# Designing an antibody against holo-[acyl-carrier-protein] synthase

The binder, an antibody Fv, covers a mostly helical surface of holo-[acyl-carrier-protein] synthase, where charged side chains border a hydrophobic patch. All structures and outcomes here are computed, and none has been tested experimentally.

Target: MKVIGIGIDVVEVDRIKSSVEEFSERFLNRVFTKSEQEYCHKQKMPELHLAARFAAKEAVAKAFGTGIGTELGWLDMEILRKESGEPEVQLRGDAKEYARQRRVKQIMVSLTHAKQYAAANAVILGT

Starting design: VH: EVQLQQSGPELVKPGASVKISCKASGYTFTKSTMNWVKQSPEKSLEWIGEMFIKLLVTTYNQNFKAKATLTVDQSSSTAYMQLKSLTSEDSAVYYCARDTNLDVSDDVFRLDVWGTGTTVTVSS VL: DIQMTQSPASLSASVGATVTITCRTSENVGNNLAWYQQRQGKSPQLLVYAASILADGVPSRFSGSGSGTQYSLKINSLQSEDVARYYCQHDSPNTVTFGGGTQLEIK

The predicted pose of the binder on its target:
């Protein structure tokens, strides 16, 4: 088991908030799964949790070294919560196949937010 | 006046890459998305992808995600599309087109301003 | 995938006539439907969005209607400058799709 890559991302919460205000459901539906949207909108300040997931998806893509696009789409990544409350990344579609081709065994993420910023990191482990 | 000015015609060889520019003026560039559309010689229109400018969020038509790369330079209000591994099937007119929600209540996609178009011809 | 069928593929009508172009979808698209006009040698221009709302500067002889799976663009009092190719378009979370187009000619 070896580290395939590491990624980090920081995003300004106000940029997420303004994109939601300007494009509403269209922005949300292009970036976040329905489950992610439902979870975040149950929180007191949904924009903090949306920003954290945005940063998490960016961090995962950076850890792969590809960015979000051809191999990893926004909706091919889902940031879930385990029963313990720990964050978990689920890959779907083309992203899941790409991870298999890269011999990925585990993707680990951590998320945090403050008033102005959200951040995430990702570590990809494989063979 | 809102305008999208595209770079001029391109004549390129198979296997090469091309980068098309789209310079925006007359509006707040970051409050928009920039879309790219291919028009074939048969006049069909295909959406290539969209860039949400503020966050640099890209979404691609599945058929183009291996072909096209969308970027922007916010400081110059210019959007770019790079097409790679060109074949004769990529010969077309390419348009940039913006979506902007000037009315926050309607959340309805519309391409209200289109660029001048860029003809790409892939030759042997 | 939402399929779009635009009809007719071409039509010819006299100045002053009323013409109707239709766009059918395989699924309900609500008001996520727009219409574009492309005159020969020009870029497309927005005519109608949200199924029925005229874009700024579009003559009132154009109108959009429809809901669910069937939508129409109507041109009353056809003018010679209305010779163009017309497209419907819808969007969904993952894609934007155009109709096949309708070529409108005079006479």
């Amino acid at each position: 088991m070896k580290v395939i890559g590491i990624g980090i991302d920081v995003v300004e919460v106000d940029r997420i908030k303004s994109s939601v205000e300007e494009f509403s459901e269209r922005f949300l539906n292009r970036v976040f799964t329905k489950s992610e949207q439902e979870y975040c909108h149950k929180q007191k300040m949904p924009e903090l949790h949306l920003a954290a997931r945005f940063a998490a998806k960016e961090a995962v893509a950076k850890a792969f070294g590809t960015g979000i696009g051809t191999e990893l789409g926004w909706l091919d990544m889902e940031i879930l919560r385990k029963e313990s409350g720990e964050p978990e990344v689920q890959l779907r579609g083309d992203a899941k196949e790409y991870a298999r081709q890269r011999r990925v065994k585990q993707i680990m993420v951590s998320l945090t937010h403050a008033k102005q910023y959200a951040a995430a990191n990702a570590v990809i482990l494989g063979t | 006046e809102v305008q999208l000015q595209q770079s001029g015609p391109e004549l390129v060889k198979p296997g090469a890459s091309v980068k098309i520019s789209c310079k925006a003026s007359g509006y707040t560039f970051t409050k928009s998305t920039m879309n790219w559309v291919k028009q074939s010689p048969e006049k069909s229109l295909e959406w290539i992808g969209e860039m949400f400018i503020k966050l640099l969020v890209t979404t691609y038509n599945q058929n183009f995600k291996a072909k096209a790369t969308l970027t922007v330079d916010q400081s110059s209000s210019t959007a770019y599309m790079q097409l790679k591994s060109l074949t004769s099937e990529d010969s077309a007119v390419y348009y940039c087109a913006r979506d902007t929600n000037l009315d926050v209540s309607d959340d309805v996609f519309r391409l209200d301003v289109w660029g001048t178009g860029t003809t790409v011809t892939v030759s042997s | 995938d939402i399929q779009m069928t635009q009809s007719p593929a071409s039509l010819s009508a006299s100045v002053g006539a009323t013409v109707t172009i239709t766009c059918r979808t395989s699924e309900n698209v609500g008001n996520n439907l727009a219409w574009y006009q492309q005159r020969q040698g020009k870029s497309p221009q927005l005519l109608v969005y949200a199924a029925s709302i005229l874009a700024d500067g579009v003559p009132s002889r154009f109108s959009g209607s429809g809901s669910g799976t069937q939508y129409s663009l109507k041109i009353n009092s056809l003018q010679s400058e209305d010779v163009a190719r017309y497209y419907c378009q819808h969007d969904s979370p993952n894609t934007v799709t155009f109709g096949g187009g309708t070529q409108l000619e005079i006479k």

Numbering runs sequentially along each chain. Binder residues are marked heavy-chain or light-chain; unmarked residues are the target's. Each mutant is made from and compared with the template, the best design so far.

## 1. Light-chain 91

Light-chain D91 in CDR-L3 forms a salt bridge with R30. What does D to E at position 91 do?

Prediction: Affinity is about the same, and the template stays. The longer acid keeps the bridge, suggesting that either length fits.

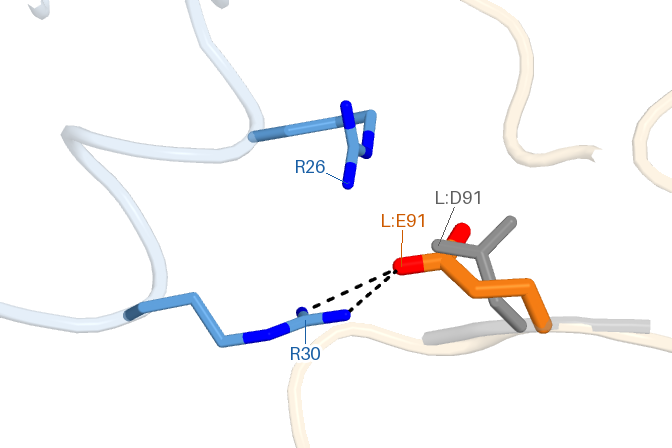
Light-chain D to E at position 91 beside R26 and R30, with the old side chain gray, the new orange and target residues blue. The close-ups each come from a single predicted structure, whose polar contacts are dashed; the description keeps to bonds found in a majority of the models.

## 2. Heavy-chain 54 and 109

Heavy-chain K54 in CDR-H2 hydrogen-bonds to R15 and S18 and pairs with E22; heavy-chain F109 in CDR-H3 rests against R26. What follows from K to R at position 54 with F to Y at position 109?

Prediction: Affinity is higher, and this mutant becomes the template. Arginine keeps the E22 salt bridge and the backbone bond to R15 while packing against R15 and S18. Tyrosine still meets R26. Broader packing may help, though either substitution could be responsible.

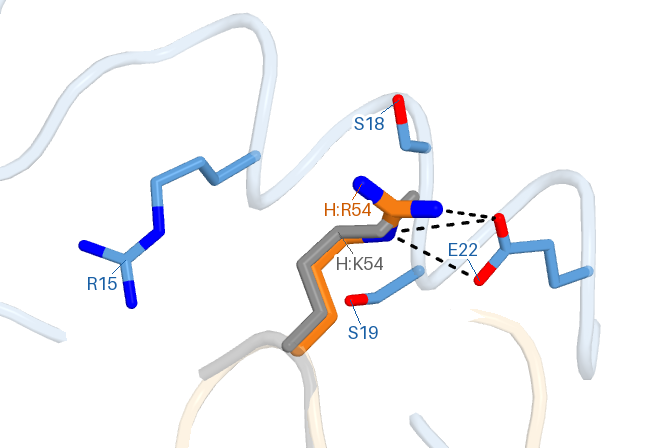
Heavy-chain K to R at position 54, near R15, S18 and E22.

## 3. Heavy-chain 52 and 107

Heavy-chain F52 nestles among F23, R26, F27 and R30, while heavy-chain D107 forms a salt bridge and backbone hydrogen bond with R26. How do F to I at position 52 and D to W at position 107 fare?

Prediction: Affinity is far lower, with no reliable binding arrangement. Losing the central ring or adding bulk beside R26 could each explain it.

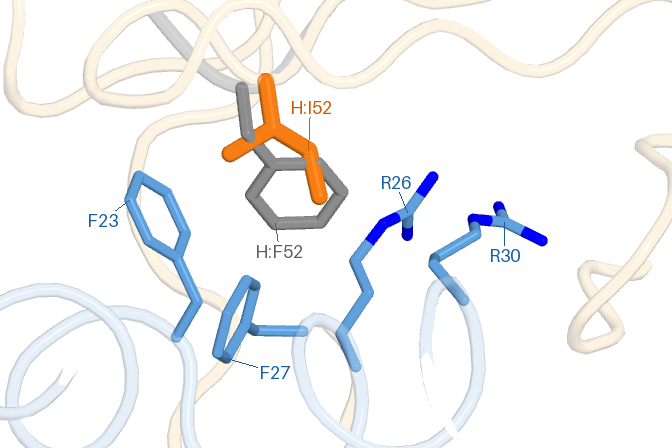
Heavy-chain F to I at position 52, among F23, R26, F27 and R30.

## 4. Heavy-chain 54

Heavy-chain R54 contacts R15, S18 and E22. What about R to P at position 54?

Prediction: Affinity is lower. Proline keeps the backbone bond to R15 and touches F23, but gives up the E22 salt bridge. Heavy-chain K31 takes over that pairing, apparently without making up for the lost arginine.

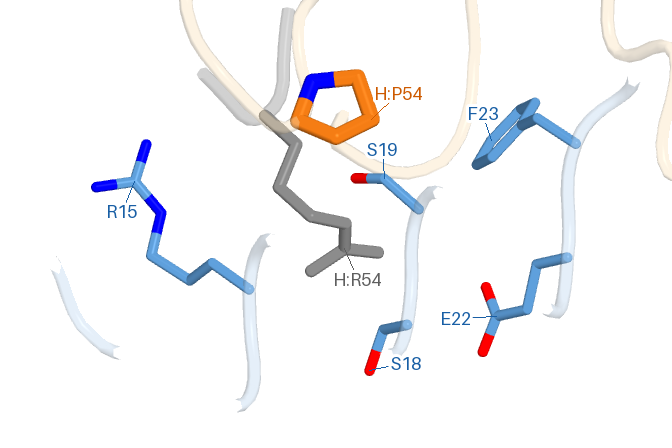
Heavy-chain R to P at position 54, near R15, E22 and F23.

## 5. Heavy-chain 32, 59 and 109

Heavy-chain S32 grazes F23, heavy-chain T59 lies against R30, and heavy-chain Y109 against R26. What comes of S to T at position 32, T to S at position 59 and Y to N at position 109?

Prediction: This mutant has lower affinity. Threonine still grazes F23 and asparagine reaches R26, but serine hardly meets R30. Smaller side chains may cover the two arginines less well.

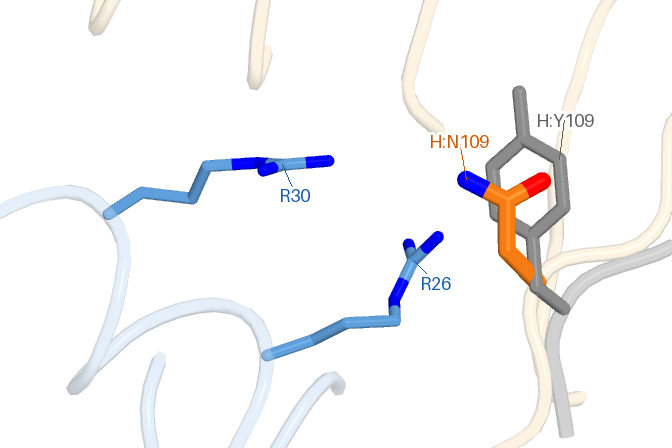
Heavy-chain Y to N at position 109, beside R26 and R30.

## 6. Heavy-chain 30 and light-chain 91

Heavy-chain T30 brushes E22, and light-chain D91 now only brushes R26. What happens with T to K at position 30 and D to Q at position 91?

Prediction: Affinity hardly moves, so the template stays. Both new residues remain marginal, suggesting that their charges matter little here.

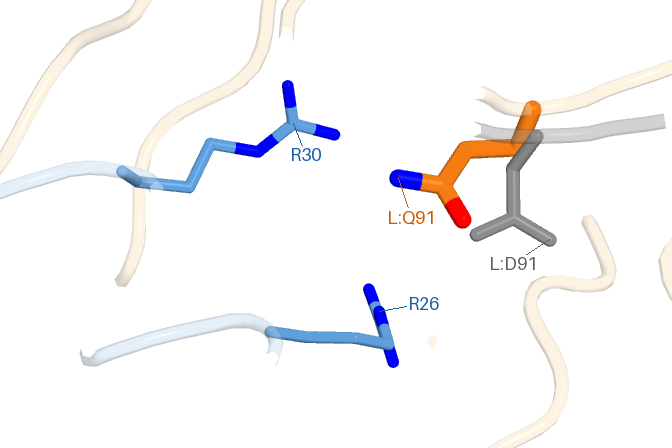
Light-chain D to Q at position 91, near R26 and R30.

## 7. Light-chain 95

Light-chain T95 makes slight contact with R30. How does T to P at position 95 compare?

Prediction: Affinity is similar, and the substitution is not kept. Proline has no lasting target contact. Light-chain S92 and P93 lose backbone bonds to R30, but light-chain N94 gains a hydrogen bond there, perhaps compensating.

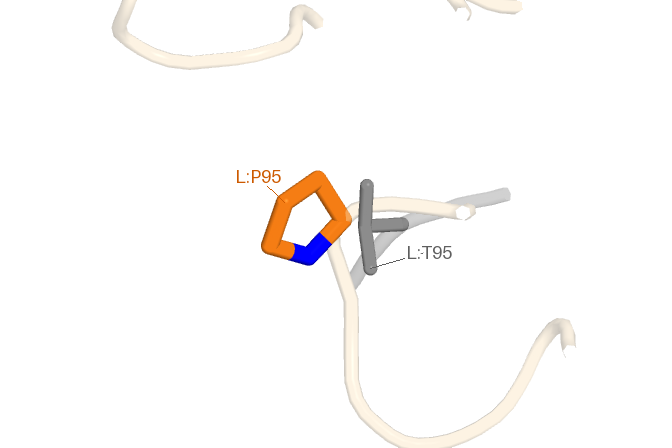
Light-chain T to P at position 95, with no target residue close enough to draw.

## 8. Heavy-chain 31 and light-chain 92

Heavy-chain K31 in CDR-H1 leans on E22, and the backbone of light-chain S92 bonds to R30. What do K to F at position 31 and S to T at position 92 do?

Prediction: Affinity is much lower, and the binder's placement is uncertain. A greasy ring may suit acidic E22 poorly, or branching may disturb CDR-L3.

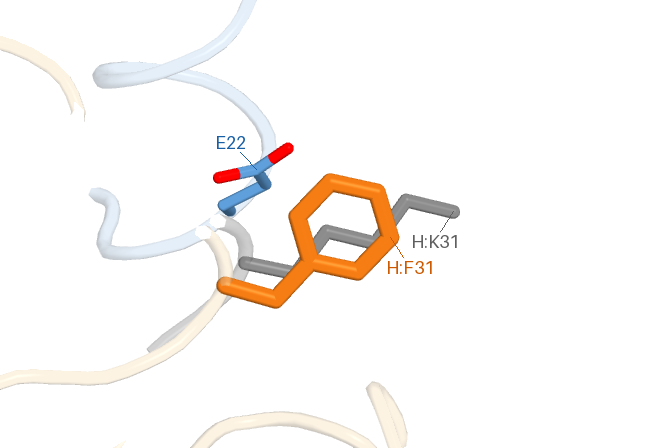
Heavy-chain K to F at position 31, beside E22.

## 9. Heavy-chain 50 and 52

Heavy-chain E50 forms salt bridges with R26 and R30, and heavy-chain F52 contacts both, plus F23 and F27. What follows from E to P at position 50 with F to Y at position 52?

Prediction: No dependable complex emerges, and affinity is far lower. Proline removes the acid and may distort the backbone; tyrosine's hydroxyl may also fit poorly.

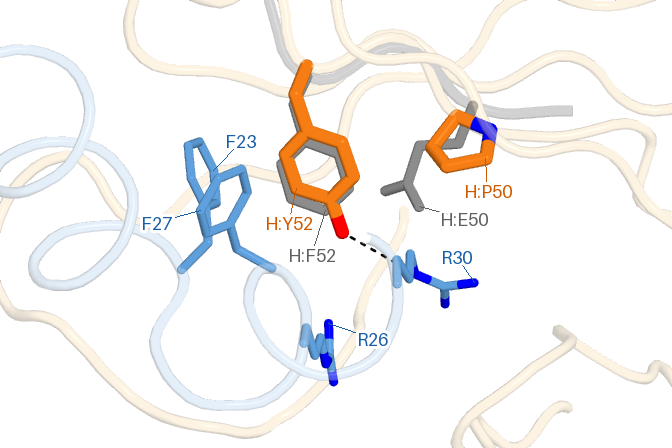
Heavy-chain E to P at position 50 and F to Y at position 52, near F23, R26, F27 and R30.

## 10. Heavy-chain 54 and 101

Heavy-chain R54 contacts R15 and S18 and pairs with E22, whose backbone bonds to heavy-chain N101. How do R to G at position 54 and N to D at position 101 fare?

Prediction: Affinity is far lower, without a trustworthy docking. Together the substitutions remove a positive charge and add a negative one near E22, plausibly causing repulsion.

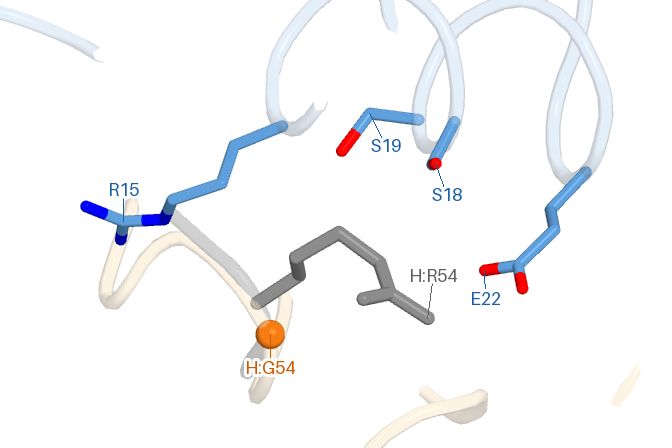
Heavy-chain R to G at position 54, near R15, S18 and E22.

## 11. Heavy-chain 33 and light-chain 94

Heavy-chain T33 sits against F23; light-chain N94 skims R30 and L75. What about T to A at position 33 with N to T at position 94?

Prediction: Affinity is higher, making this mutant the template. Both positions keep their contacts. Heavy-chain N101 gains a hydrogen bond to R26 and heavy-chain D107 one to the E25 backbone, while heavy-chain E50 and F52 release R26. The benefit may be indirect, through CDR-H3 settling differently.

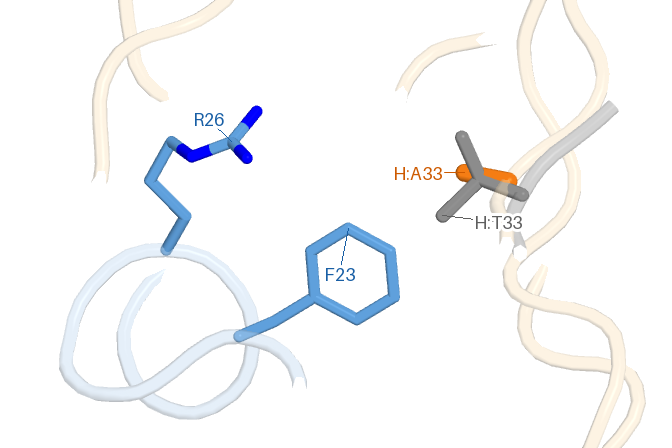
Heavy-chain T to A at position 33, beside F23 and R26.

## 12. Heavy-chain 109

Heavy-chain Y109 rests against R26. What does Y to P at position 109 do?

Prediction: Affinity is much lower. Proline still touches R26, but that arginine loses bonds to heavy-chain N101 and D107, pairing instead with heavy-chain E50 and light-chain D91. Losing the aromatic ring or constraining the backbone probably disturbs CDR-H3.

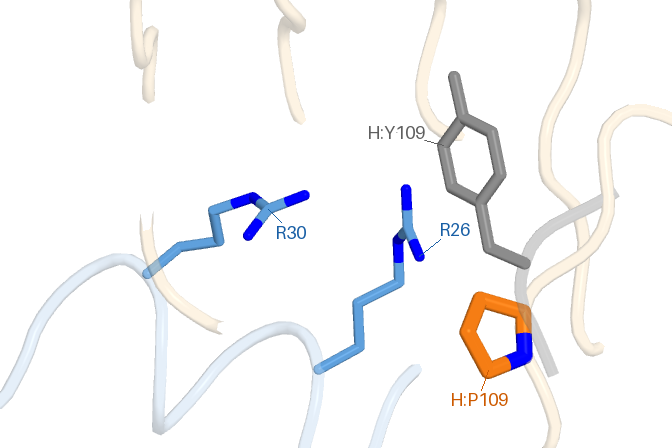
Heavy-chain Y to P at position 109, near R26 and R30.

## 13. Heavy-chain 99 and 101

Heavy-chain D99 forms a salt bridge with R26; heavy-chain N101 hydrogen-bonds to R26 and the E22 backbone. What comes of D to F at position 99 and N to D at position 101?

Prediction: This mutant has far lower affinity. Phenylalanine packs against F23 and R26, aspartate against E22, and the original bonds disappear. Heavy-chain D107 also sits near E25, so like charges may compound the loss.

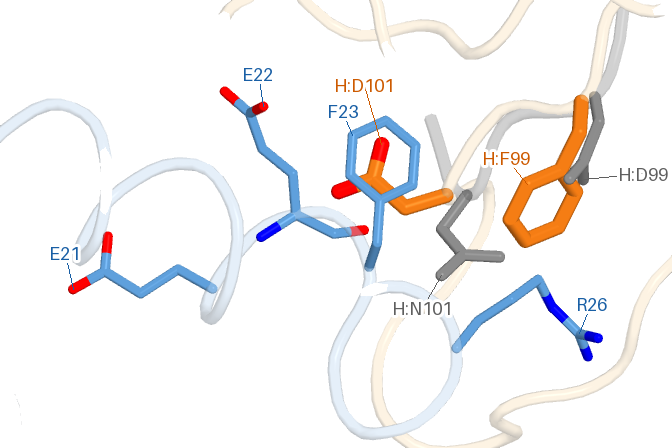
Heavy-chain D to F at position 99 and N to D at position 101, near E22, F23 and R26.

## 14. Heavy-chain 32, 57 and 109

Heavy-chain S32 grazes F23, heavy-chain V57 fits against V31, F54 and W74, and heavy-chain Y109 meets R26. What happens with S to A at position 32, V to F at position 57 and Y to A at position 109?

Prediction: Affinity is far lower, and no convincing complex forms. Phenylalanine may overfill the hydrophobic patch, or losing tyrosine may leave R26 unsupported.

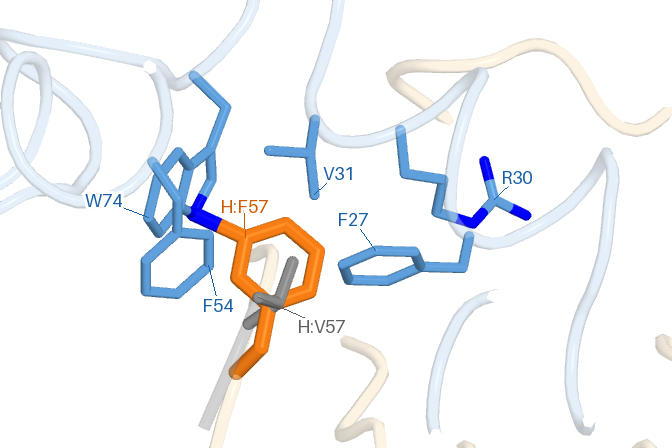
Heavy-chain V to F at position 57, near V31, F54 and W74.

## 15. Heavy-chain 107

Heavy-chain D107 touches F23 and S24, bonds to the E25 and R26 backbones, and forms a salt bridge with R26. How does D to N at position 107 compare?

Prediction: Affinity is higher, and the mutant becomes the template. Asparagine gives up the bridge but hydrogen-bonds to E25 and the F23 backbone, still touching R26. A neutral amide probably suits acidic E25 better.

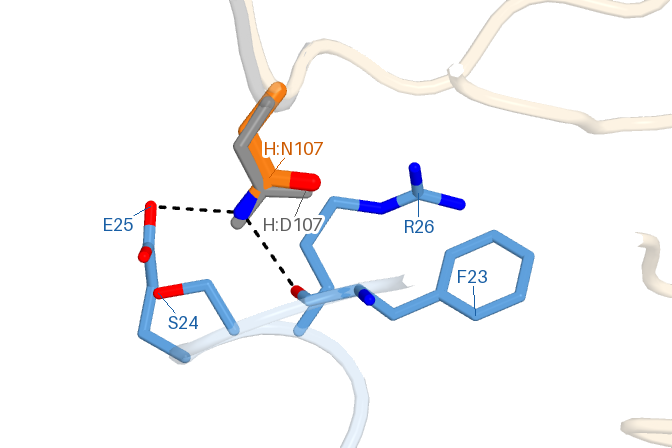
Heavy-chain D to N at position 107, beside F23, E25 and R26.

## 16. Heavy-chain 99 and 107, light-chain 93

Heavy-chain D99 pairs with R26, heavy-chain N107 contacts F23, E25 and R26, and light-chain P93 meets N29 and R30. What follows from D to K at position 99, N to S at position 107 and P to D at position 93?

Prediction: Affinity is lower. Lysine brings positive charge near R26 and R30, and serine only skims E25. These costs seem to outweigh the new aspartate's salt bridge with R26 and hydrogen bond to N29.

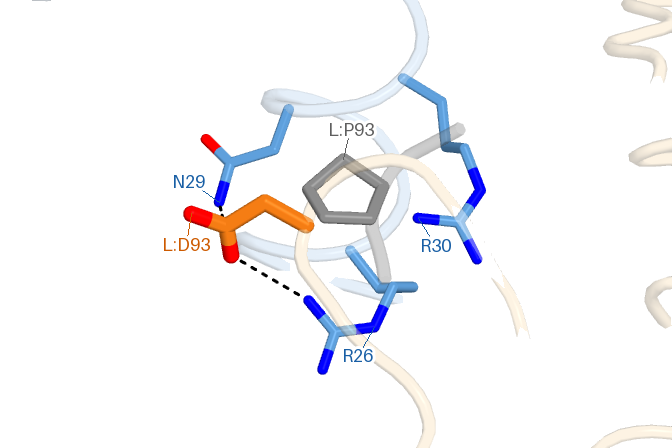
Light-chain P to D at position 93, near R26, N29 and R30.

## 17. Heavy-chain 31, 58 and 104

Heavy-chain K31 leans on E22, heavy-chain T58 brushes I68 and W74, and heavy-chain V104 has no stable target contact. What about K to S at position 31, T to I at position 58 and V to K at position 104?

Prediction: Affinity is higher, giving a new template. Serine hydrogen-bonds to E22, isoleucine also brushes G69, and lysine stays clear. Heavy-chain Y60 now packs against G69. These gains may help, although hydrogen bonds are lost elsewhere and no substitution is isolated.

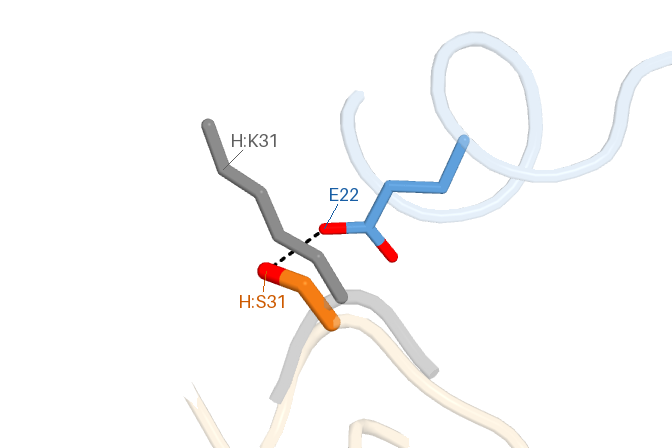
Heavy-chain K to S at position 31, beside E22.

## What the target wants

Mutant 17 is the best overall, with a confidently modelled interface and far higher predicted affinity than the start. It carries the substitutions from mutants 2, 11, 15 and 17.

Final design: VH: EVQLQQSGPELVKPGASVKISCKASGYTFTSSAMNWVKQSPEKSLEWIGEMFIRLLVITYNQNFKAKATLTVDQSSSTAYMQLKSLTSEDSAVYYCARDTNLDKSDNVYRLDVWGTGTTVTVSS VL: DIQMTQSPASLSASVGATVTITCRTSENVGNNLAWYQQRQGKSPQLLVYAASILADGVPSRFSGSGSGTQYSLKINSLQSEDVARYYCQHDSPTTVTFGGGTQLEIK

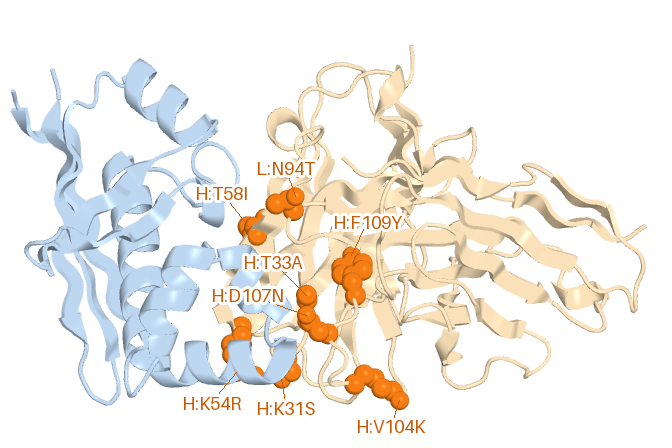
The final complex, target pale blue and binder pale orange, with changed side chains as orange spheres.

The predictions favor a hydrophobic CDR-H2 core: heavy-chain F52 against F23 and F27, heavy-chain L55 against I16, F27 and F54, and heavy-chain V57 against V31, F54 and W74. Around it, they favor acidic heavy-chain E50 and D99 facing the R26 and R30 pair, and aromatic heavy-chain Y109 on R26. The acidic edge suits positive or neutral polar partners: heavy-chain R54 and S31 at E22, and heavy-chain N107 near E25.

They disfavor acids near E22 and E25, positive charge at heavy-chain 99, proline at heavy-chain 54 or 109, and reshaping the core. Only the proline warnings and the preference at heavy-chain 107 rest on single substitutions; the rest is inferred from contacts and combined changes.